Designing a nanobody against YaaA

The target is the S4 domain-containing protein YaaA, from the Terrabacteria group.

Target sequence: MQIVKIDTPYITLGQLLKVLDVIQTGGQAKWFLAEHVVKVNGEEEDRRGRKIYPQDIVEIDGLEPVRVVAD

Starting nanobody, numbered sequentially rather than by an antibody scheme: QLQLVESGGGLVQAGGSMRLSCAASRNADFSAMGWHRQAPGKQRELVAKIANGIIVEADSVKGRFTISRDNTKNTVYLQMNSLKVEDTAVYYCAAREVGAIDYYWGQGTQVTVSS

Backbone model:
């Protein structure tokens, strides 16, 4: 499990993917989500603009689960 | 040629504290700086990093380790409190320049926690 601490009300899924080094640019998020399964709280998500809130669990193919928390 | 220089490692008793420092050999804009560790016979794992102002950390160090960064000196720190024997590892500094894909890596510093 990785912990991502945010000091904003949320971050987008695209921003999370960048922080985790899964992608290098926001433009790459659309391609990545088309090619790989991502789940937010157990539900598949393919929108890079999906808001991720504190306590959300994000699962990404090939990585440990990630929990977002308030800093 | 960019080099990352770690300092502050050594031997410490369980329950103790230690602070690691890593300084870049030249000024650069880093999009990420942080620490990984590798125990004998194990894969290198992320300990903590600051990437684009966001902190990412391993669950195993939550509440015990604090990462911080001094942007004016291109330096990253790891304050390690409540150390456990399982924290024994070589700790590597890693940094990525803005716009780059690859990380630069330090040579590593040994941290040994004795019971």
């Amino acid at each position: 499990m990785q912990i991502v601490k945010i000091d904003t009300p949320y971050i987008t899924l695209g921003q999370l993917l960048k922080v985790l080094d899964v992608i290098q640019t926001g433009g790459q998020a659309k391609w990545f989500l088309a090619e790989h399964v991502v789940k937010v709280n157990g539900e598949e998500e393919d929108r890079r603009g999906r808001k991720i809130y504190p306590q959300d669990i994000v699962e990404i193919d090939g990585l440990e689960p990630v929990r977002v928390v308030a800093d | 040629q960019l080099q990352l220089v770690e300092s502050g490692g050594g031997l410490v008793q369980a329950g103790g504290s230690m602070r690691l420092s890593c300084a870049a050999s030249r000024n650069a804009d880093f999009s990420a700086m942080g620490w990984h560790r590798q125990a004998p016979g194990k894969q290198r794992e992320l300990v903590a990093k600051i990437a684009n102002g966001i902190i990412v950390e391993a669950d195993s160090v939550k509440g015990r380790f604090t990462i911080s960064r001094d942007n004016t000196k291109n330096t990253v720190y790891l304050q390690m409190n409540s150390l456990k024997v399982e924290d024994t590892a070589v700790y590597y500094c890693a940094a990525r320049e803005v716009g780059a894909i690859d990380y630069y890596w330090g040579q590593g510093t040994q941290v040994t926690v004795s019971s």

All structures and changes in binding described here are computed predictions, unconfirmed by measurement.

1. What happens with isoleucine in place of Val56 and tyrosine in place of Glu57, both in the nanobody's CDR2? Prediction: binding is far weaker than for the starting design, which remains the parent, the best design so far. In the parent, Val56 rests against the target's Gln2 and Val4, while Glu57 makes a backbone hydrogen bond with target Ile3 and a salt bridge with target Lys5. The variant cannot be placed reliably on the target. Losing the charge pair is a plausible cause, but this step cannot separate the two replacements.

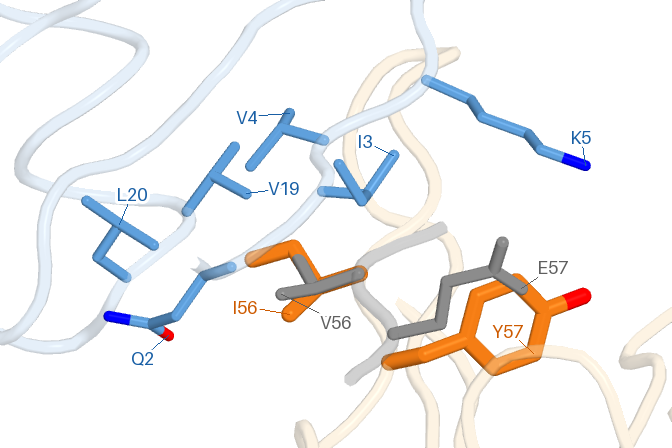
Isoleucine in place of Val56 and tyrosine in place of Glu57 near target Gln2, Ile3, Val4 and Lys5, with old side chains gray, new ones orange and target residues blue. Each close-up shows one of several predicted models, with close polar atoms joined by dashes; only those that persist from model to model count as bonds in the text.

2. How does threonine in place of Ile54, in CDR2, fare? Prediction: it underperforms the parent by a wide margin in silico. Ile54 lies against the target's Val19, and with threonine no dependable binding geometry emerges. Threonine branches as isoleucine does but is smaller and polar, which suggests that this spot needs a substantial hydrophobic surface.

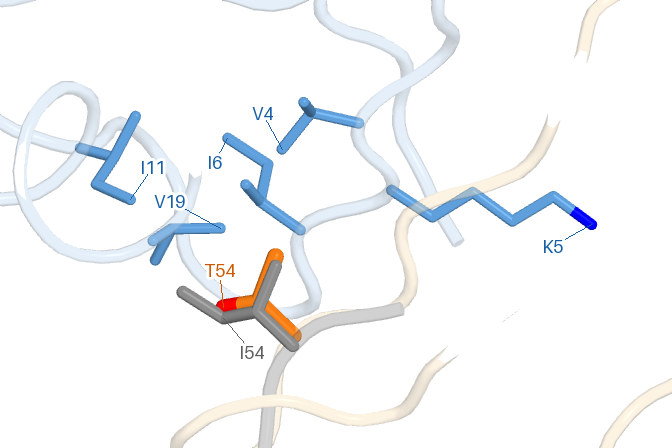
Threonine in place of Ile54, with target Val4, Ile6, Ile11 and Val19.

3. What about alanine in place of Val56 in CDR2, with arginine in place of Tyr103 in CDR3? Prediction: computed binding is much weaker. Alanine trims the side chain that meets target Gln2 and Val4, and arginine removes a ring that leans on and hydrogen-bonds to target Asp21. Arginine could in principle pair with that aspartate, but the variant has no trustworthy bound structure, and either replacement could be responsible.

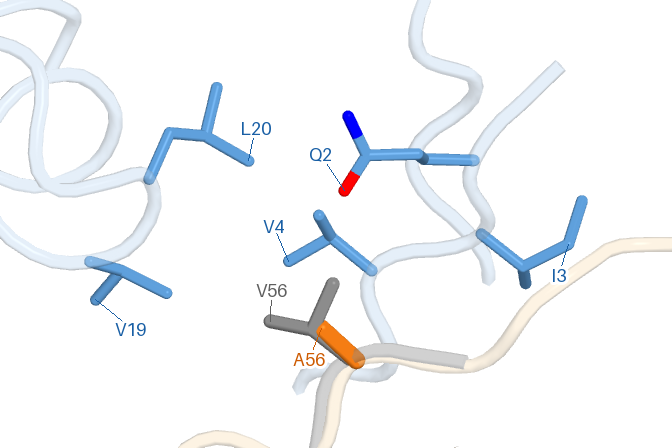
Alanine in place of Val56, overlaid on the parent's pose, with target Gln2, Val4, Val19 and Leu20.

4. What follows from arginine in place of Ile54 and glutamate in place of Ile55, neighbours in CDR2? Prediction: the pair underperforms heavily in silico. The parent's Ile54 covers target Val19, while Ile55 lies along target Lys5 and hydrogen-bonds to it, backbone to backbone. Although glutamate might seem a natural partner for lysine, the variant's position on the target becomes uncertain. Putting charges at two hydrophobic contacts probably costs more than any new attraction repays.

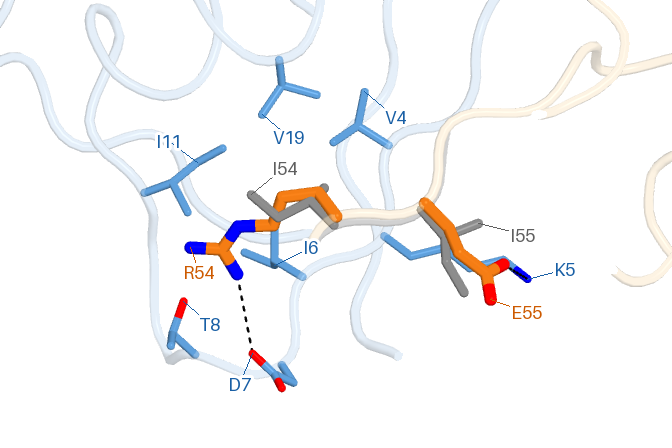
Arginine in place of Ile54 and glutamate in place of Ile55, with target Lys5, Asp7, Ile11 and Val19.

5. Does isoleucine in place of Val56, with aspartate in place of Ala58, also in CDR2, change anything? Prediction: binding is about the same, and the parent is kept. Ile56 retains the contacts with target Gln2 and Val4 and also reaches Val19. The binder's Ala58 only grazes target Met1, whereas Asp58 sits near the negative charge of target Glu64, so extra packing and repulsion may cancel. Since Ile56 is tolerated here, Tyr57 becomes the likelier culprit in step 1.

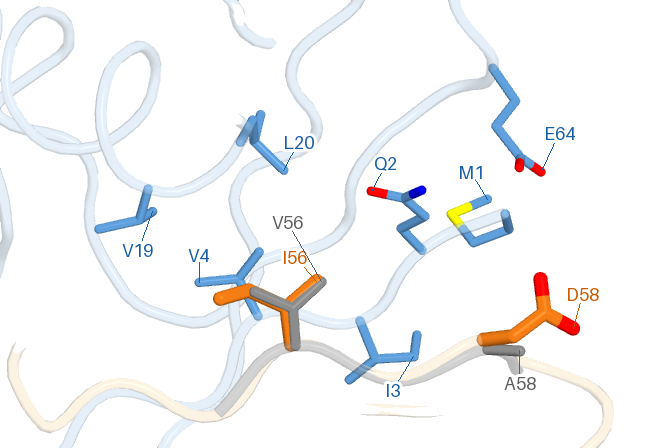
Isoleucine in place of Val56 and aspartate in place of Ala58, with target Met1, Gln2, Val4, Val19 and Glu64.

6. What comes of serine in place of Ala51 in CDR2 and tryptophan in place of Tyr103 in CDR3? Prediction: binding is stronger, and the variant with both replacements becomes the parent. Ala51 scarcely reaches the target's Val19, but Ser51 sits against it and hydrogen-bonds to its backbone. Trp103 still lies against target Asp21, though without the tyrosine's hydrogen bond. The gain could come from the small hydroxyl group, the broader ring or both.

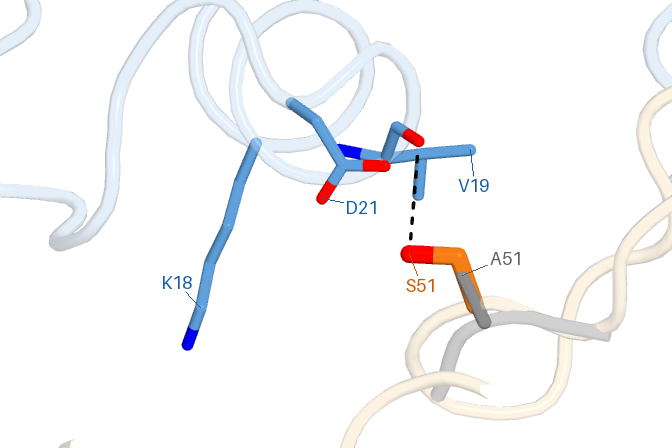
Serine in place of Ala51, with target Lys18, Val19 and Asp21.

7. How does the design respond to threonine in place of Ile55, in CDR2? Prediction: modelled binding weakens sharply. Thr55 keeps the backbone hydrogen bond to target Lys5 but no longer packs against that residue. Elsewhere, the binder's Ser51 loses both its bond and its packing with target Val19, although Val56 gains contact with target Leu20. Lysine has a long hydrocarbon stem, and covering it with isoleucine may help hold CDR2 in position.

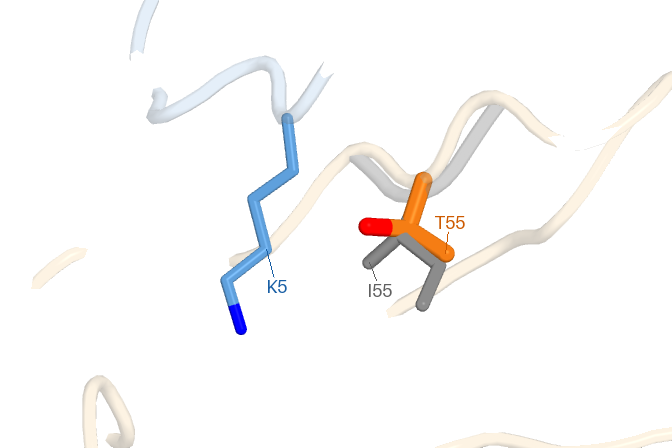
Threonine in place of Ile55, beside target Lys5.

8. What is the effect of isoleucine in place of Glu57, in CDR2? Prediction: it underperforms the parent in silico. Ile57 preserves the backbone bond and packing with target Ile3, and the binder's framework residue Lys62 now touches Ile3 too. The salt bridge to target Lys5 is gone, however. With the other contacts at this position intact, the missing negative charge is the likeliest explanation.

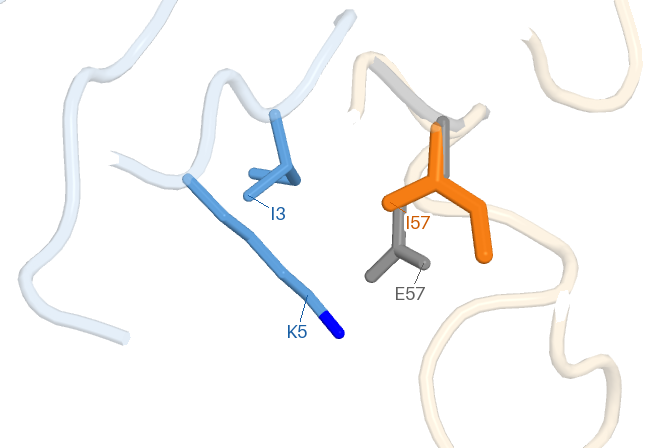
Isoleucine in place of Glu57, with target Ile3 and Lys5.

9. Does serine in place of Asn52, in CDR2, make a difference? Prediction: binding is weaker. Asn52 only brushes the target's Lys18, and Ser52 makes no lasting contact. More is lost elsewhere, as the binder's Ser51 lets go of target Val19 and Trp103 comes away from target Asp21. A residue with little contact of its own may therefore influence how other parts of the binder sit.

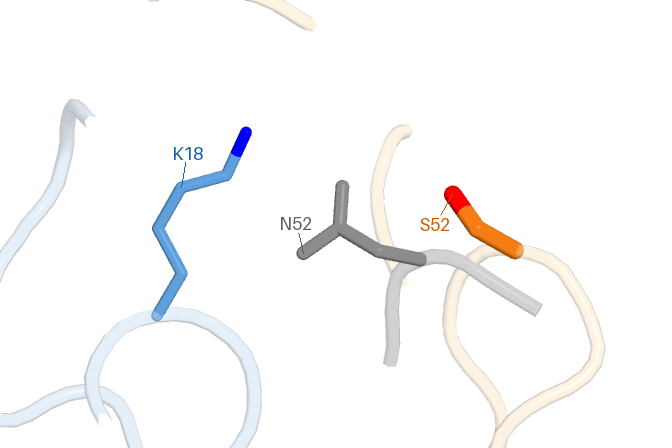
Serine in place of Asn52, with target Lys18.

10. How does threonine in place of Glu57, in CDR2, compare with the parent? Prediction: computed binding is far weaker. Threonine cannot reproduce glutamate's salt bridge to target Lys5, and the modelled complex is too uncertain to show whether the contacts with target Ile3 survive. Isoleucine also lacks the charge yet costs less in step 8, perhaps because its larger hydrophobic surface maintains the packing on Ile3.

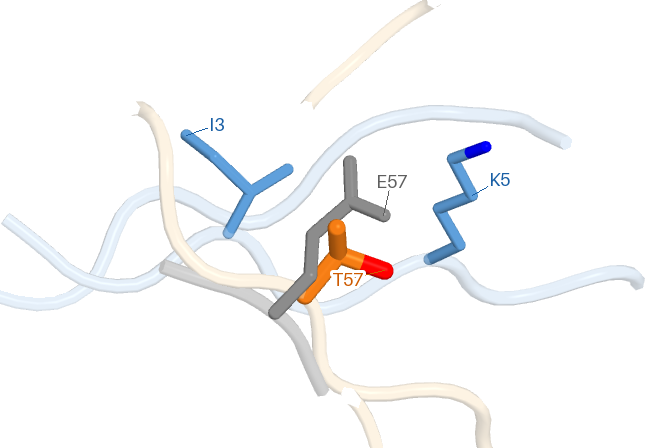
Threonine in place of Glu57, with target Ile3 and Lys5.

11. What if CDR2 has phenylalanine in place of Ser51 and leucine in place of Ile55? Prediction: in silico, this variant greatly underperforms the parent. Phe51 touches target Lys18 and Val19 but gives up serine's hydrogen bond. Leu55 keeps the backbone bond to target Lys5 while losing the packing, and the binder's Asp59 slips off target Ile3. The replacements are not separated here, but hydrophobic bulk seems a poor substitute for matching shape and a well-placed hydroxyl.

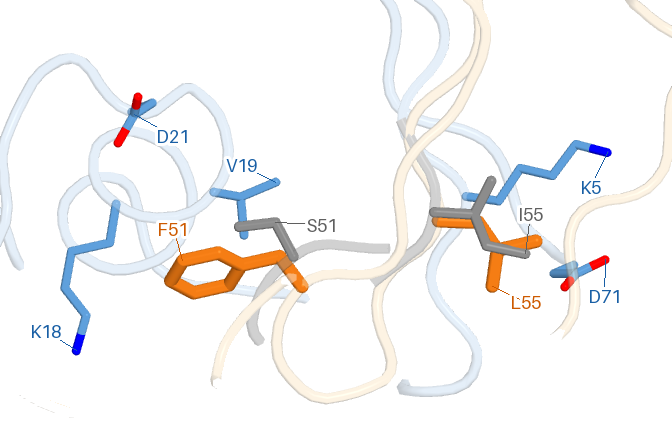
Phenylalanine in place of Ser51 and leucine in place of Ile55, with target Lys5, Lys18, Val19 and Asp21.

12. What does threonine in place of Ser51, in CDR2, do? Prediction: binding is much weaker. Thr51 still carries a hydroxyl, yet it makes no hydrogen bond to the backbone of target Val19 and hardly meets that residue. The binder's Trp103 also loses contact with target Asp21. The added methyl group may prevent the hydroxyl from taking up the orientation that serine adopts.

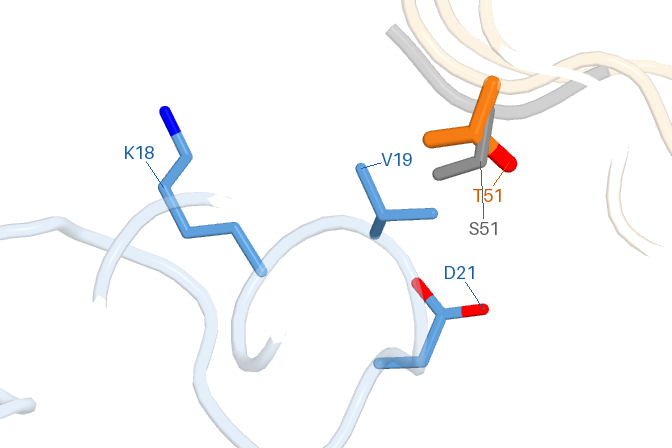
Threonine in place of Ser51, with target Lys18, Val19 and Asp21.

13. How does histidine in place of Ile101, in CDR3, perform? Prediction: it is roughly level with the parent in silico, and Ile101 stays. Both side chains make only glancing contact with the target's Gln24. The position appears to lie at the rim of the interface, where exchanging a hydrophobic group for a polar ring matters little.

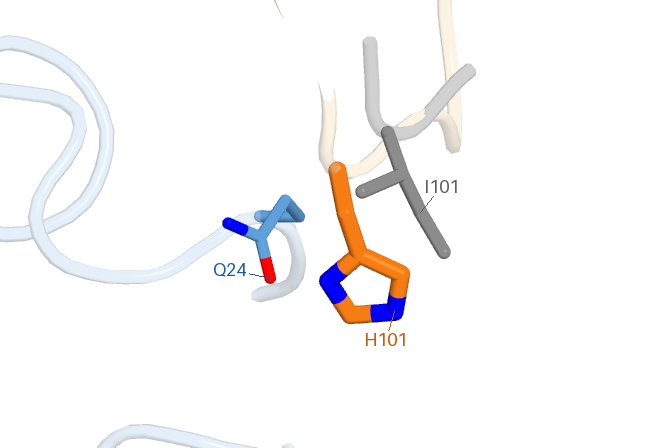
Histidine in place of Ile101, near target Gln24.

14. What results from glycine in place of Arg96, in CDR3? Prediction: modelled binding is far weaker. Arg96 forms a salt bridge with target Asp21, and the variant finds no well-defined position on the target. Glycine both removes the positive charge and makes the backbone more flexible, so either effect could contribute.

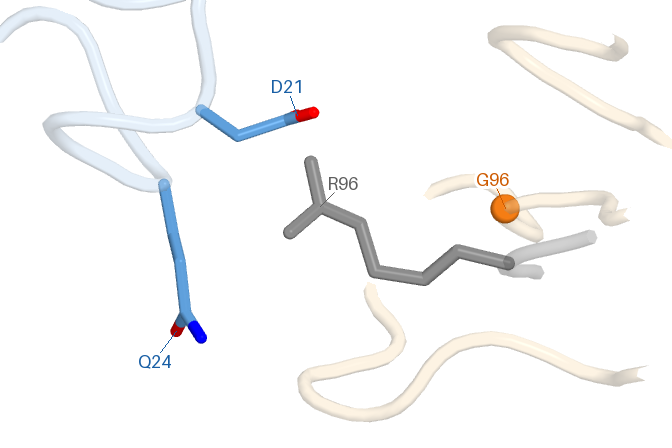
Glycine in place of Arg96, with target Asp21 and Gln24.

15. What about valine in place of Glu97, in CDR3? Prediction: it outperforms the parent in silico and is carried forward. Neither side chain has a persistent contact with the target, so the contacts do not explain the gain. Valine might steady the loop beside the binder's Arg96, or removing a negative charge might ease the approach to target Asp21, but both ideas are conjecture.

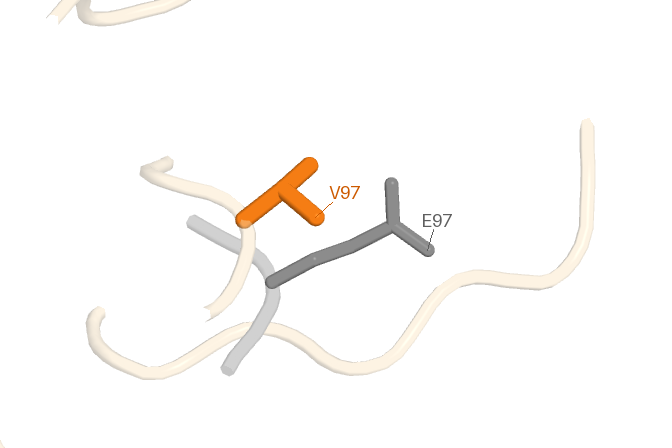
Valine in place of Glu97, with no target residue near enough to be drawn.

16. What happens with phenylalanine in place of Asn52, in CDR2? Prediction: binding is stronger, and this variant becomes the parent. Asn52 only skims the target's Lys18 and Val19, whereas Phe52 settles against Lys18. The ring probably covers the hydrocarbon part of the lysine. Together with the weaker prediction for serine in step 9, this suggests that the position rewards a side chain large enough to reach the target's helix.

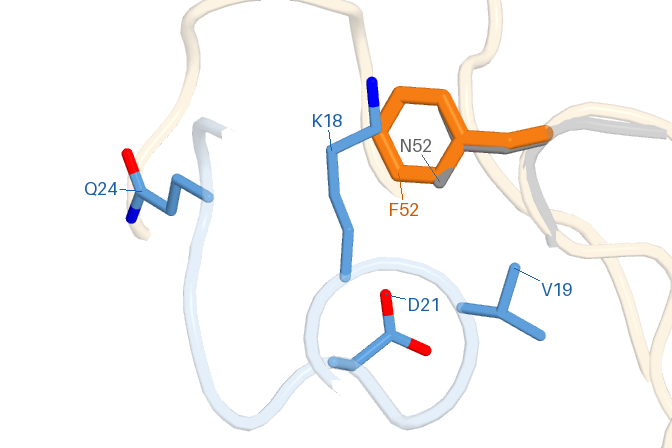
Phenylalanine in place of Asn52, with target Lys18, Val19, Asp21 and Gln24.

17. How does serine in place of Arg96, in CDR3, fare? Prediction: it underperforms by a large margin in silico, and the parent keeps Arg96. The salt bridge to target Asp21 disappears, and Ser96 finds no stable contact to replace it. Serine lacks glycine's unusual flexibility, so the loss of the long, positive side chain is the simplest explanation for both this step and step 14.

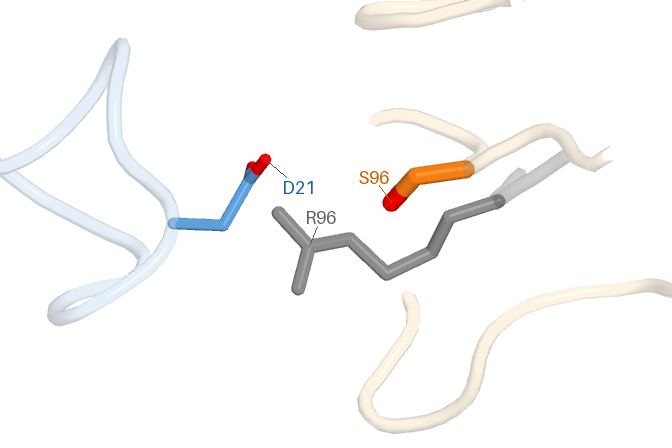
Serine in place of Arg96, with target Asp21.

The best design overall is the parent from step 16. It has serine in place of Ala51, phenylalanine in place of Asn52, valine in place of Glu97 and tryptophan in place of Tyr103. Its predicted binding is far stronger than that of the starting nanobody, and its interface is modelled with confidence.

Final sequence: QLQLVESGGGLVQAGGSMRLSCAASRNADFSAMGWHRQAPGKQRELVAKISFGIIVEADSVKGRFTISRDNTKNTVYLQMNSLKVEDTAVYYCAARVVGAIDWYWGQGTQVTVSS

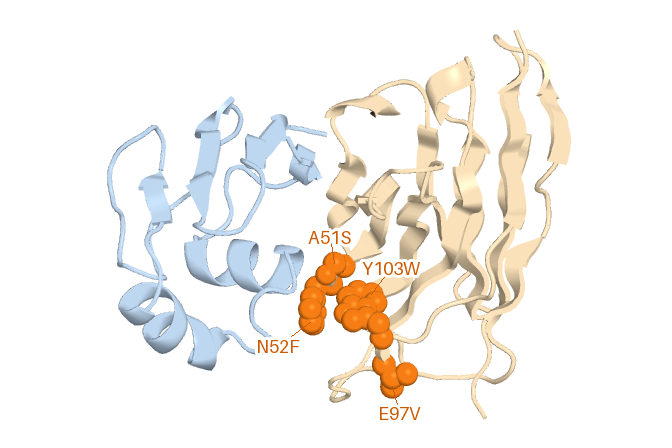
The whole final complex, with the target pale blue, the binder pale orange and the side chains that differ from the start as orange spheres.

What, then, does YaaA want from a binder? Along the target's N-terminal stretch and first strand, the predictions favor backbone pairing, with the binder's Ile55, Glu57 and Asp59 bonded to target Lys5, Ile3 and Met1, respectively. Side chains matter here too. Target Lys5 is best served by both packing from Ile55 and a negative charge at binder position 57, while valine, or possibly isoleucine, at position 56 covers target Gln2 and Val4.

At the target's helix and the loop after it, the predictions favor the binder's hydrophobic Ile54 against Val19, a small hydrogen-bonding serine at position 51 and an aromatic ring at position 52 against Lys18. Target Asp21 is surrounded by salt bridges from the binder's Lys49 and Arg96, a hydrogen bond from Ser51 and the ring of Trp103, although Lys49 is never varied and Trp103 is never tested alone. Valine is preferred to glutamate at binder position 97, for reasons the contacts do not reveal.

The predictions argue against removing the binder's charges at 57 or 96, putting polar side chains at 54 or 55, exceeding serine's size at 51 or shrinking the residue at 52. Even a replacement as modest as threonine for serine can carry a large predicted cost.